# Designing a minibinder against a SpoIIAA-like protein

The target is a SpoIIAA-like protein from Sinomicrobium, possibly a single domain of it.

Target sequence: MPKKIKLDFGYLEFYENYVISEINEGVHMVIEQQDLLLSLCKENFQDRPFGYISHRIYSYSVDPFTYLELEKIDNFIAIAVVVSTTAQRLSSRIEELFCKKPFQFFYNLENARSWIDSTIRTADIPKN

Starting binder, 64 residues: MKVIIEGNIIKIEATFEELEEVIKELLKNALDKIKDFELKDVDDKIILSFKLKGKKYEFITPIQ

Computed backbone of the complex, before any changes:
């Protein structure tokens, strides 16, 4: 049973190796939201390798500059984006330009889960 | 690429490929000078806005 956390701006579901987020309609995601999400990830995963799945059910905006800071997080391995529209798919390609971690879009959640899990299993990150 | 200037707001209608190339150039050459990035997808378009040197740029890419 996944651990569920409700935030003012969305929902998180934590699994063994990844978290799934669903951000609310009309939110503007900036560094303050990202910092909160990352702090929750540190609490749950500590130094274990983990992935992030953005399940894009609603329309929201993002400051893609926040993705540049993800490079500094050694145990954050990869991000998957689950989209359902052409606009969402193309906007995610713009986001990918800002993200130096492995980044992949999917049209369904199960494919994203499989990719994240496989990507984490093949990652070998030293714990220092 | 169509450009409309309304005061300090520069509105640009661009194809996705044009938008992608602009972003790549900004990341290469102007990253530390850009403020207030906002990317959103609405209905049949992508809107990207940011501020640079006191002007607001708003890119609109229609999805066909």
């Amino acid at each position: 049973m996944p651990k569920k956390i409700k935030l003012d701006f969305g929902y998180l579901e934590f699994y063994e190796n990844y978290v799934i987020s669903e951000i609310n309609e009309g939110v503007h995601m900036v560094i303050e939201q990202q910092d909160l999400l990352l702090s929750l990830c540190k609490e749950n995963f500590q130094d274990r390798p983990f992935g992030y799945i953005s399940h894009r059910i609603y329309s929201y905006s993002v400051d893609p500059f926040t993705y540049l800071e993800l490079e500094k997080i050694d145990n954050f391995i990869a991000i998957a984006v689950v989209v359902s529209t052409t606009a969402q798919r193309l906007s995610s390609r713009i986001e990918e330009l800002f993200c130096k971690k492995p980044f992949q879009f999917f049209y369904n959640l199960e494919n994203a889960r499989s990719w994240i899990d496989s990507t984490i299993r093949t990652a070998d990150i030293p714990k220092n | 690429m169509k450009v409309i200037i309304e005061g300090n707001i520069i509105k640009i209608e661009a194809t996705f490929e044009e938008l992608e190339e602009v972003i790549k150039e900004l990341l290469k050459n102007a990253l530390d000078k850009i403020k207030d990035f906002e990317l959103k997808d609405v209905d049949d378009k992508i809107i990207l806005s940011f501020k640079l040197k006191g002007k607001k740029y708003e890119f609109i890419t229609p999805i066909q």

The site combines target loop residues, including H28 and S59 to D63, with a largely hydrophobic helical surface bearing P64, F65, L68, L90, I94, L97 and F98. The binder lays helix 1 against that surface and strand 3 along the loop, where binder L39 and target V62 share a backbone hydrogen bond.

Nothing here is measured; all structures and outcomes are predicted. Each step modifies the incumbent, the best design so far, and only improvements are carried forward.

## Step 1: L19F/L27I

In the L19F/L27I variant, the predicted bond with the target is weaker than in the starting design. Both helix 1 positions keep their target partners, I94 for position 19 and L97 and F98 for position 27, but binder D41 loses its hydrogen bond to target S91. The new side chains are still hydrophobic, so shape may be the problem.

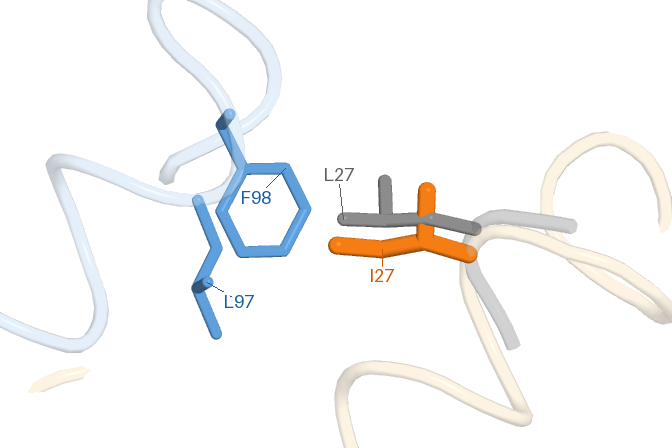
Binder L27I, with the old side chain gray, the new one orange, and target L97 and F98 blue. In every panel, a dashed line is a polar contact in that particular model; the description keeps to bonds found in a majority of the models.

## Step 2: L39I/I46Q

The modelled interaction made by L39I/I46Q loses a great deal of strength against the incumbent. Binder L39 originally rests against target V62, S91, I94 and E95, and I46, on strand 4, against target L90 and S91. The variant cannot be placed reliably. Burying a polar glutamine could be costly, as could the altered branching at 39.

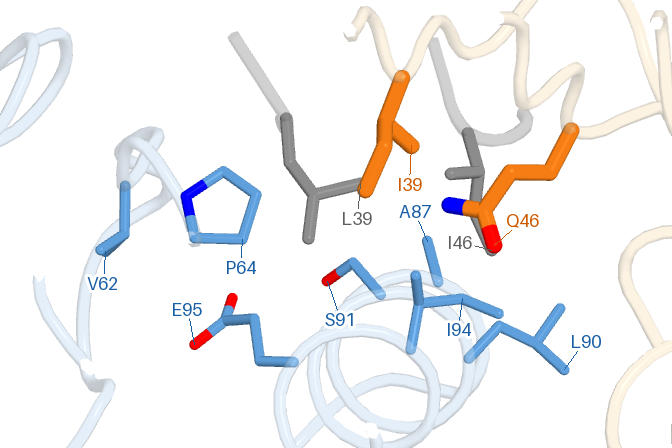
Binder L39I/I46Q with target V62, L90, S91 and I94.

## Step 3: F37S/E38H

Introduced into this binder, F37S/E38H is a large setback for predicted binding. The binder's loop residue F37 covers target D63, P64, F65 and F98; serine hydrogen-bonds to D63 and touches F65 but gives up the others. On strand 3, H38 preserves glutamate's contacts with target H28 and S61, which makes lost hydrophobic packing at 37 the likelier cause.

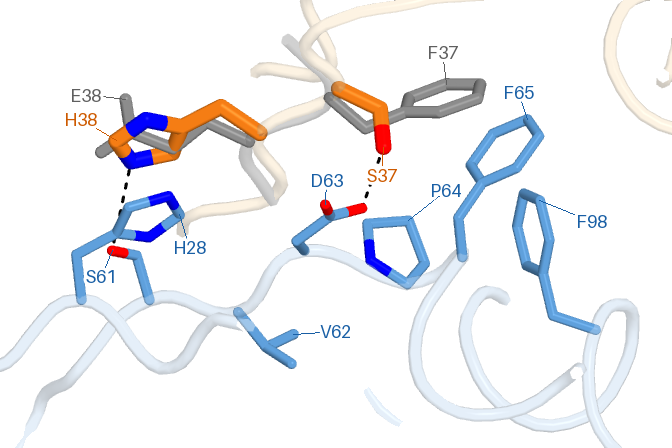
Binder F37S/E38H with target H28, S61, D63, F65 and F98.

## Step 4: L31M

L31M is predicted to leave the design an equally good binder. Like leucine, methionine at this helix 1 position lies against target F65 and L68, suggesting that either hydrophobic chain serves.

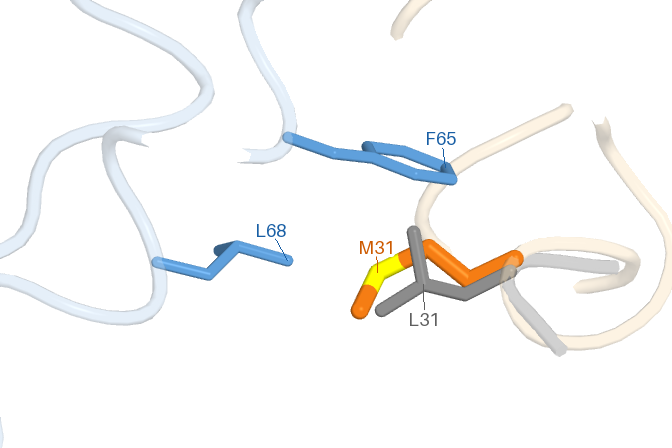
Binder L31M with target F65 and L68.

## Step 5: K45R

With K45R, the computed bond is about as strong as in the incumbent. This strand 4 residue keeps its positive charge and only grazes target A87 in either form.

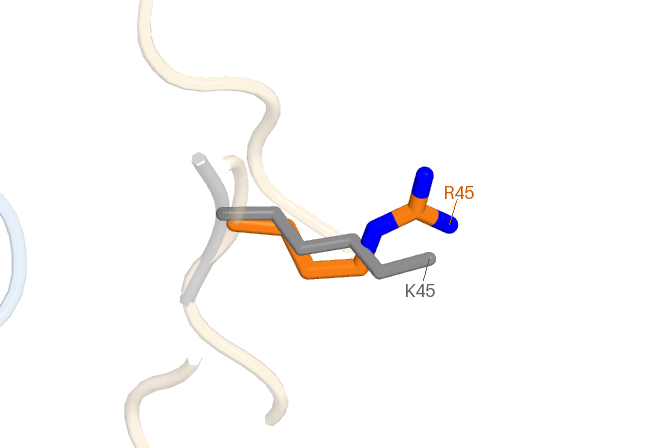
Binder K45R, with no target residue near enough to draw.

## Step 6: A14M

The predicted interaction made by A14M loses strength against the incumbent. Neither alanine nor methionine at this strand 2 position touches the target consistently, so the contacts do not explain the loss.

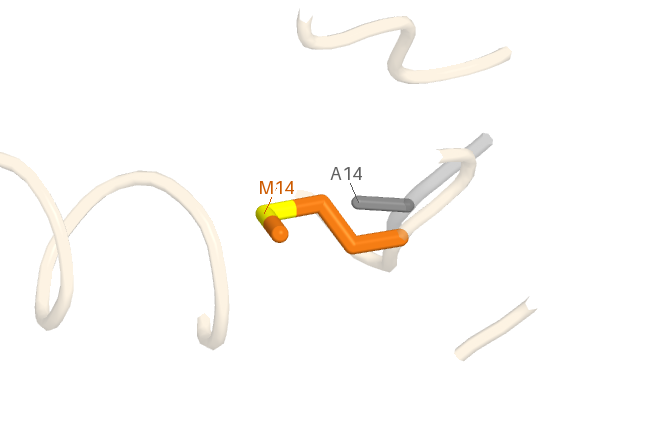
Binder A14M, with no target residue within drawing range.

## Step 7: I46E/I63V

I46E/I63V is a severe setback for modelled binding. In the incumbent, I46 meets target L90 and S91, while loop residue I63 meets target T86 and A87. The variant has no trustworthy binding position. A charge beside target L90 is a plausible cause, echoing the glutamine of step 2, though neither is tested alone.

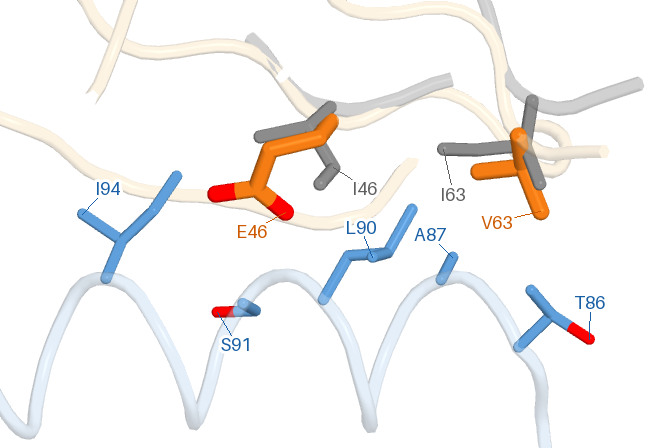
Binder I46E/I63V with target T86, A87, L90 and S91.

## Step 8: F37L/E38R

F37L/E38R is expected to leave the binder about as good as before. Binder L37 keeps target P64, F65 and F98 but drops D63, while R38 keeps target H28 but drops S61. Binder I23, L39 and I63 gain some packing. Leucine apparently supplies the hydrophobic cover that serine lacks.

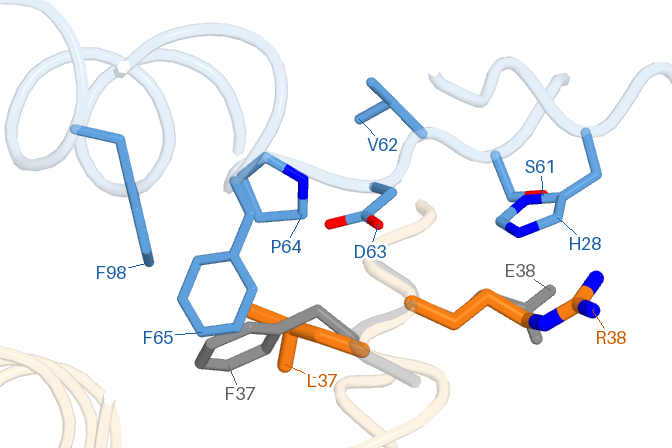
Binder F37L/E38R with target H28, P64, F65 and F98.

## Step 9: E38K/I63V

In the E38K/I63V variant, the predicted bond is stronger than in the incumbent. Binder K38 stays against target H28 and S61 without glutamate's hydrogen bond, and V63 adds target L90 to T86 and A87. The gain could come from the charge reversal, the extra packing or both. This variant replaces the starting design as the incumbent.

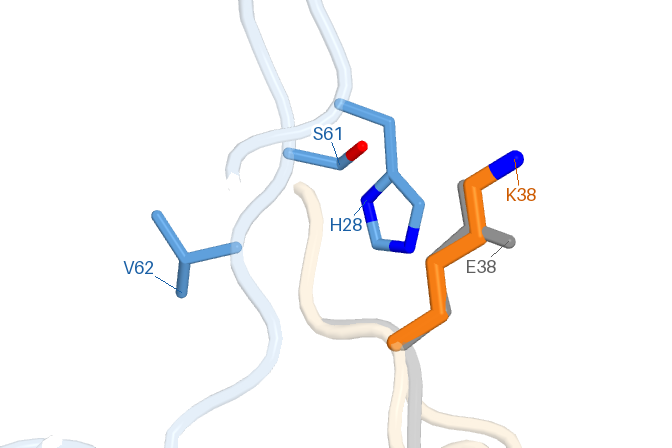
Binder E38K with target H28, S61 and V62.

## Step 10: L31Y

The computed interaction made by L31Y keeps roughly the strength of the incumbent. Tyrosine holds target F65 but loses leucine's contact with target L68, suggesting a tolerant position. The incumbent retains leucine.

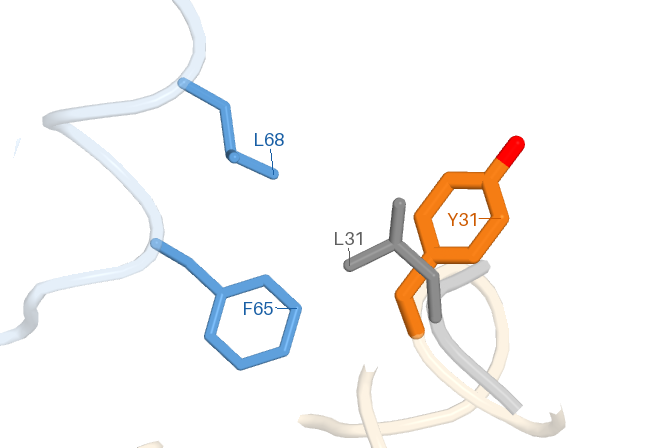
Binder L31Y with target F65 and L68.

## Step 11: L19W/F37Y

Introduced together, L19W/F37Y is a major setback for predicted binding. Binder L19 normally touches target I94, and F37 sits against target P64, F65 and F98; the variant yields no dependable complex. Tryptophan may be too bulky, or tyrosine's hydroxyl may be ill suited to a hydrophobic patch.

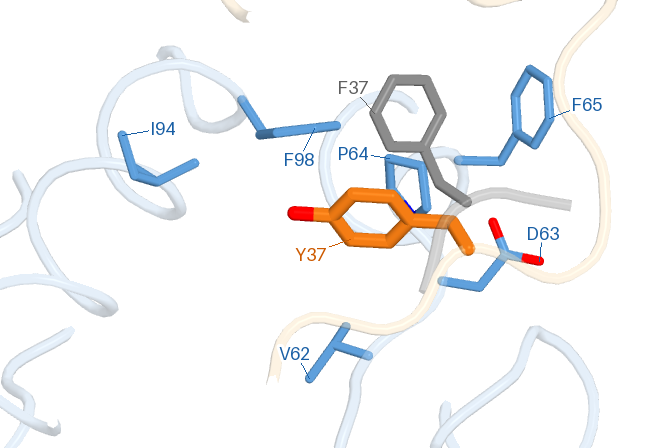
Binder F37Y with target P64, F65 and F98.

## Step 12: K38G

K38G is predicted to leave the design a far weaker binder. Lysine's packing against target H28 and S61 gives way to glancing contact with target H28, V62 and P64. Glycine's flexibility may also loosen strand 3 just beside the backbone hydrogen bond made by binder L39.

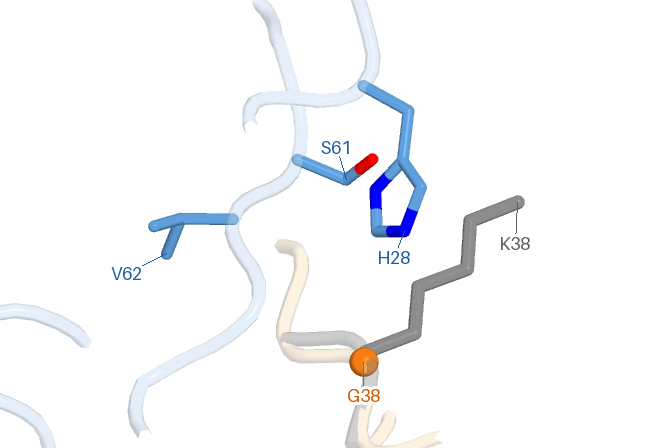
Binder K38G with target H28, S61 and V62.

## Step 13: L19K/L31M

With L19K/L31M, the modelled bond is much weaker than in the incumbent. Binder M31 keeps target F65 and L68, but K19 scarcely reaches target I94. Binder K24 and L27 both lose target L97, and D41 loses its hydrogen bond to target S91. Since L31M alone is neutral in step 4, the likelier culprit is a charge on the hydrophobic face of helix 1.

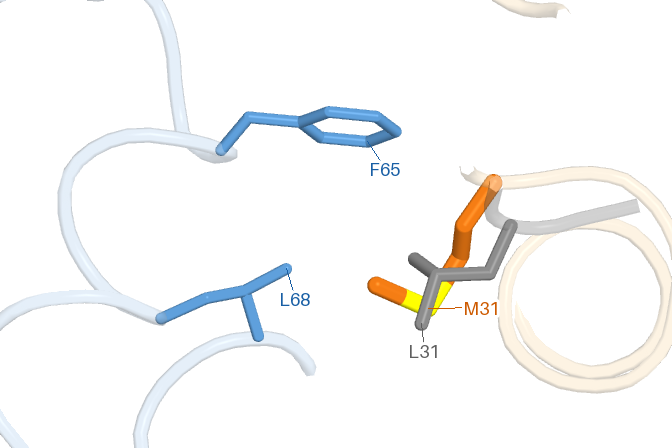
Binder L31M with target F65 and L68.

## Step 14: F37D

The predicted interaction made by F37D loses much of the incumbent's strength. The ring that covers target P64, F65 and F98 is gone, and the binder's placement becomes uncertain. This patch probably cannot repay the cost of stripping water from a carboxylate.

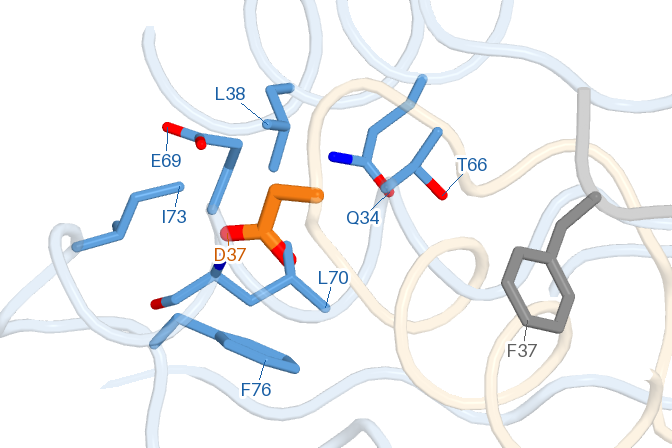
The F37D variant laid onto the incumbent's pose, with target T66, E69, L70 and I73 among the residues drawn.

## Step 15: F37K

F37K is a large setback for computed binding. Lysine touches target D63 and F65 but surrenders phenylalanine's contacts with P64 and F98, and binder K24 loses target L97. Both charges fare badly at 37, which points to a need for hydrophobic packing.

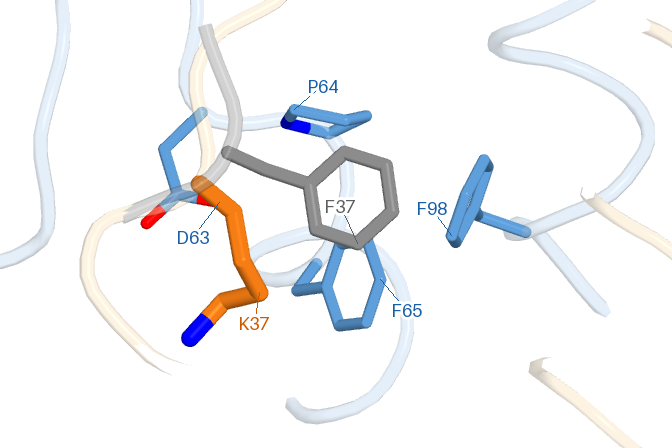
Binder F37K with target D63, P64, F65 and F98.

## Step 16: D41P

D41P is predicted to leave the design a stronger binder. On strand 3, proline keeps the backbone hydrogen bond to target S59 and the contacts with target A87 and Q88, while packing replaces aspartate's hydrogen bond to target S91. Binder I23, L39 and K40 gain target I94, P64 and S59, respectively, although L39 loses target S91. The rigid, uncharged ring may steady the strand and be easier to bury. This variant becomes the incumbent.

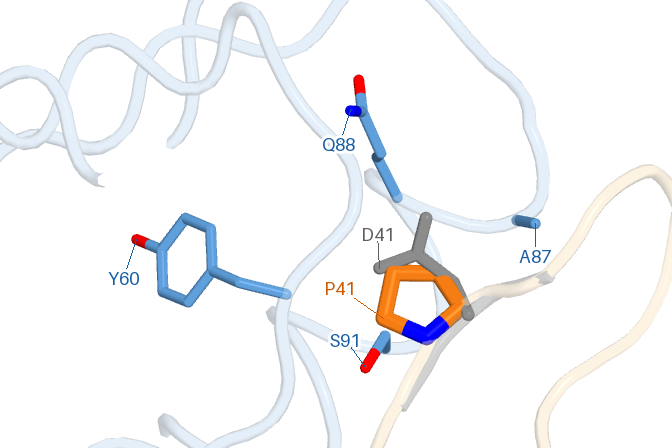
Binder D41P with target Y60, A87, Q88 and S91.

## Step 17: K40Q/I46V

In the K40Q/I46V variant, the expected bond is weaker than in the incumbent. On strand 3, Q40 keeps target Y60 and S61 and trades packing against S59 for a hydrogen bond. Binder V46 adds target A87 to L90 and S91, but I23 loses target I94. The new contacts may not make up for the lost charge or hydrophobic bulk.

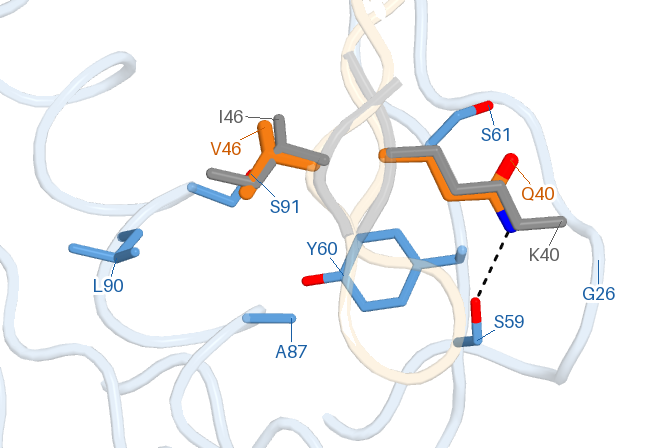
Binder K40Q/I46V with target S59, Y60, S61, A87 and L90.

## Step 18: P62N

The modelled interaction made by P62N keeps about the strength of the incumbent. This binder position on strand 5 has no lasting target contact in either form. Binder L19 and L39 lose target I94 and P64, respectively, at no evident cost.

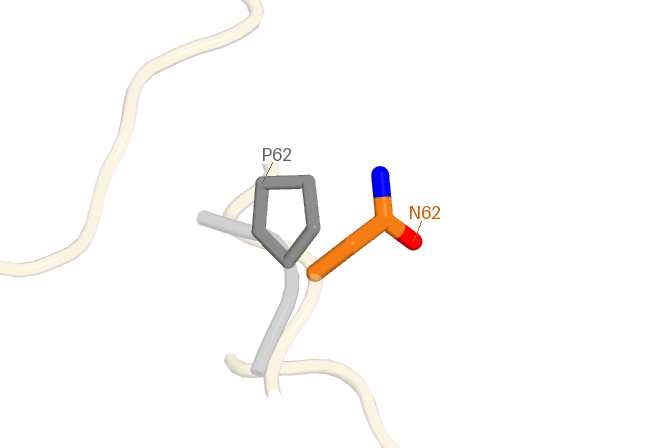
Binder P62N, with no target residue close enough to show.

## Step 19: F37L/I46V

Introduced into the incumbent, F37L/I46V is a setback for predicted binding. Binder L37 keeps target P64, F65 and F98, and V46 again adds target A87. However, binder E20 loses its salt bridge to target R93, and K24 and K40 lose target L97 and S59, respectively. Steps 8 and 17 cast suspicion on the smaller valine without isolating it.

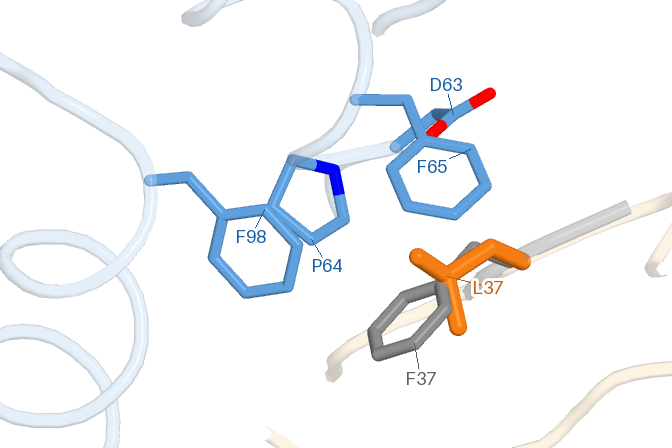
Binder F37L with target D63, P64, F65 and F98.

## The final design: E38K/D41P/I63V

The best design combines the substitutions of steps 9 and 16. It is predicted to bind far better than the start, with a confidently modelled interface.

Final sequence: MKVIIEGNIIKIEATFEELEEVIKELLKNALDKIKDFKLKPVDDKIILSFKLKGKKYEFITPVQ

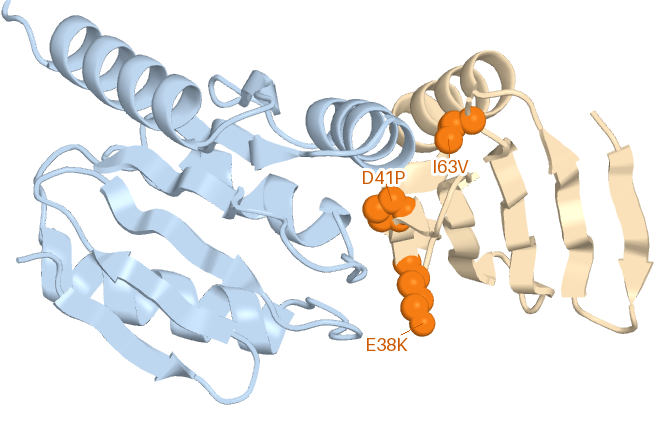
The final complex, with the target pale blue, the binder pale orange, and the side chains changed by E38K/D41P/I63V as orange spheres.

## What this target wants

The predictions favor a hydrophobic face on binder helix 1, with F16, L19, I23 and L27 covering target L90, I94, L97 and F98, and E20 pairing with target R93. Binder position 37 needs a hydrophobic side chain against target P64, F65 and F98: phenylalanine, or possibly leucine. Binder position 31 accepts leucine, methionine or tyrosine.

Along strand 3, they favor backbone hydrogen bonds from binder positions 39 and 41 to the target loop, proline at 41, and a side chain at 38 that reaches target H28. Binder K38 and V63 help as a pair, and isoleucine remains the best-supported choice at 46.

They argue against either charge at binder position 37, glycine at 38 and methionine at 14. Less directly, because the evidence comes from paired substitutions, they also discourage serine at 37, polar or smaller residues at 46, and aromatic residues or lysine at 19.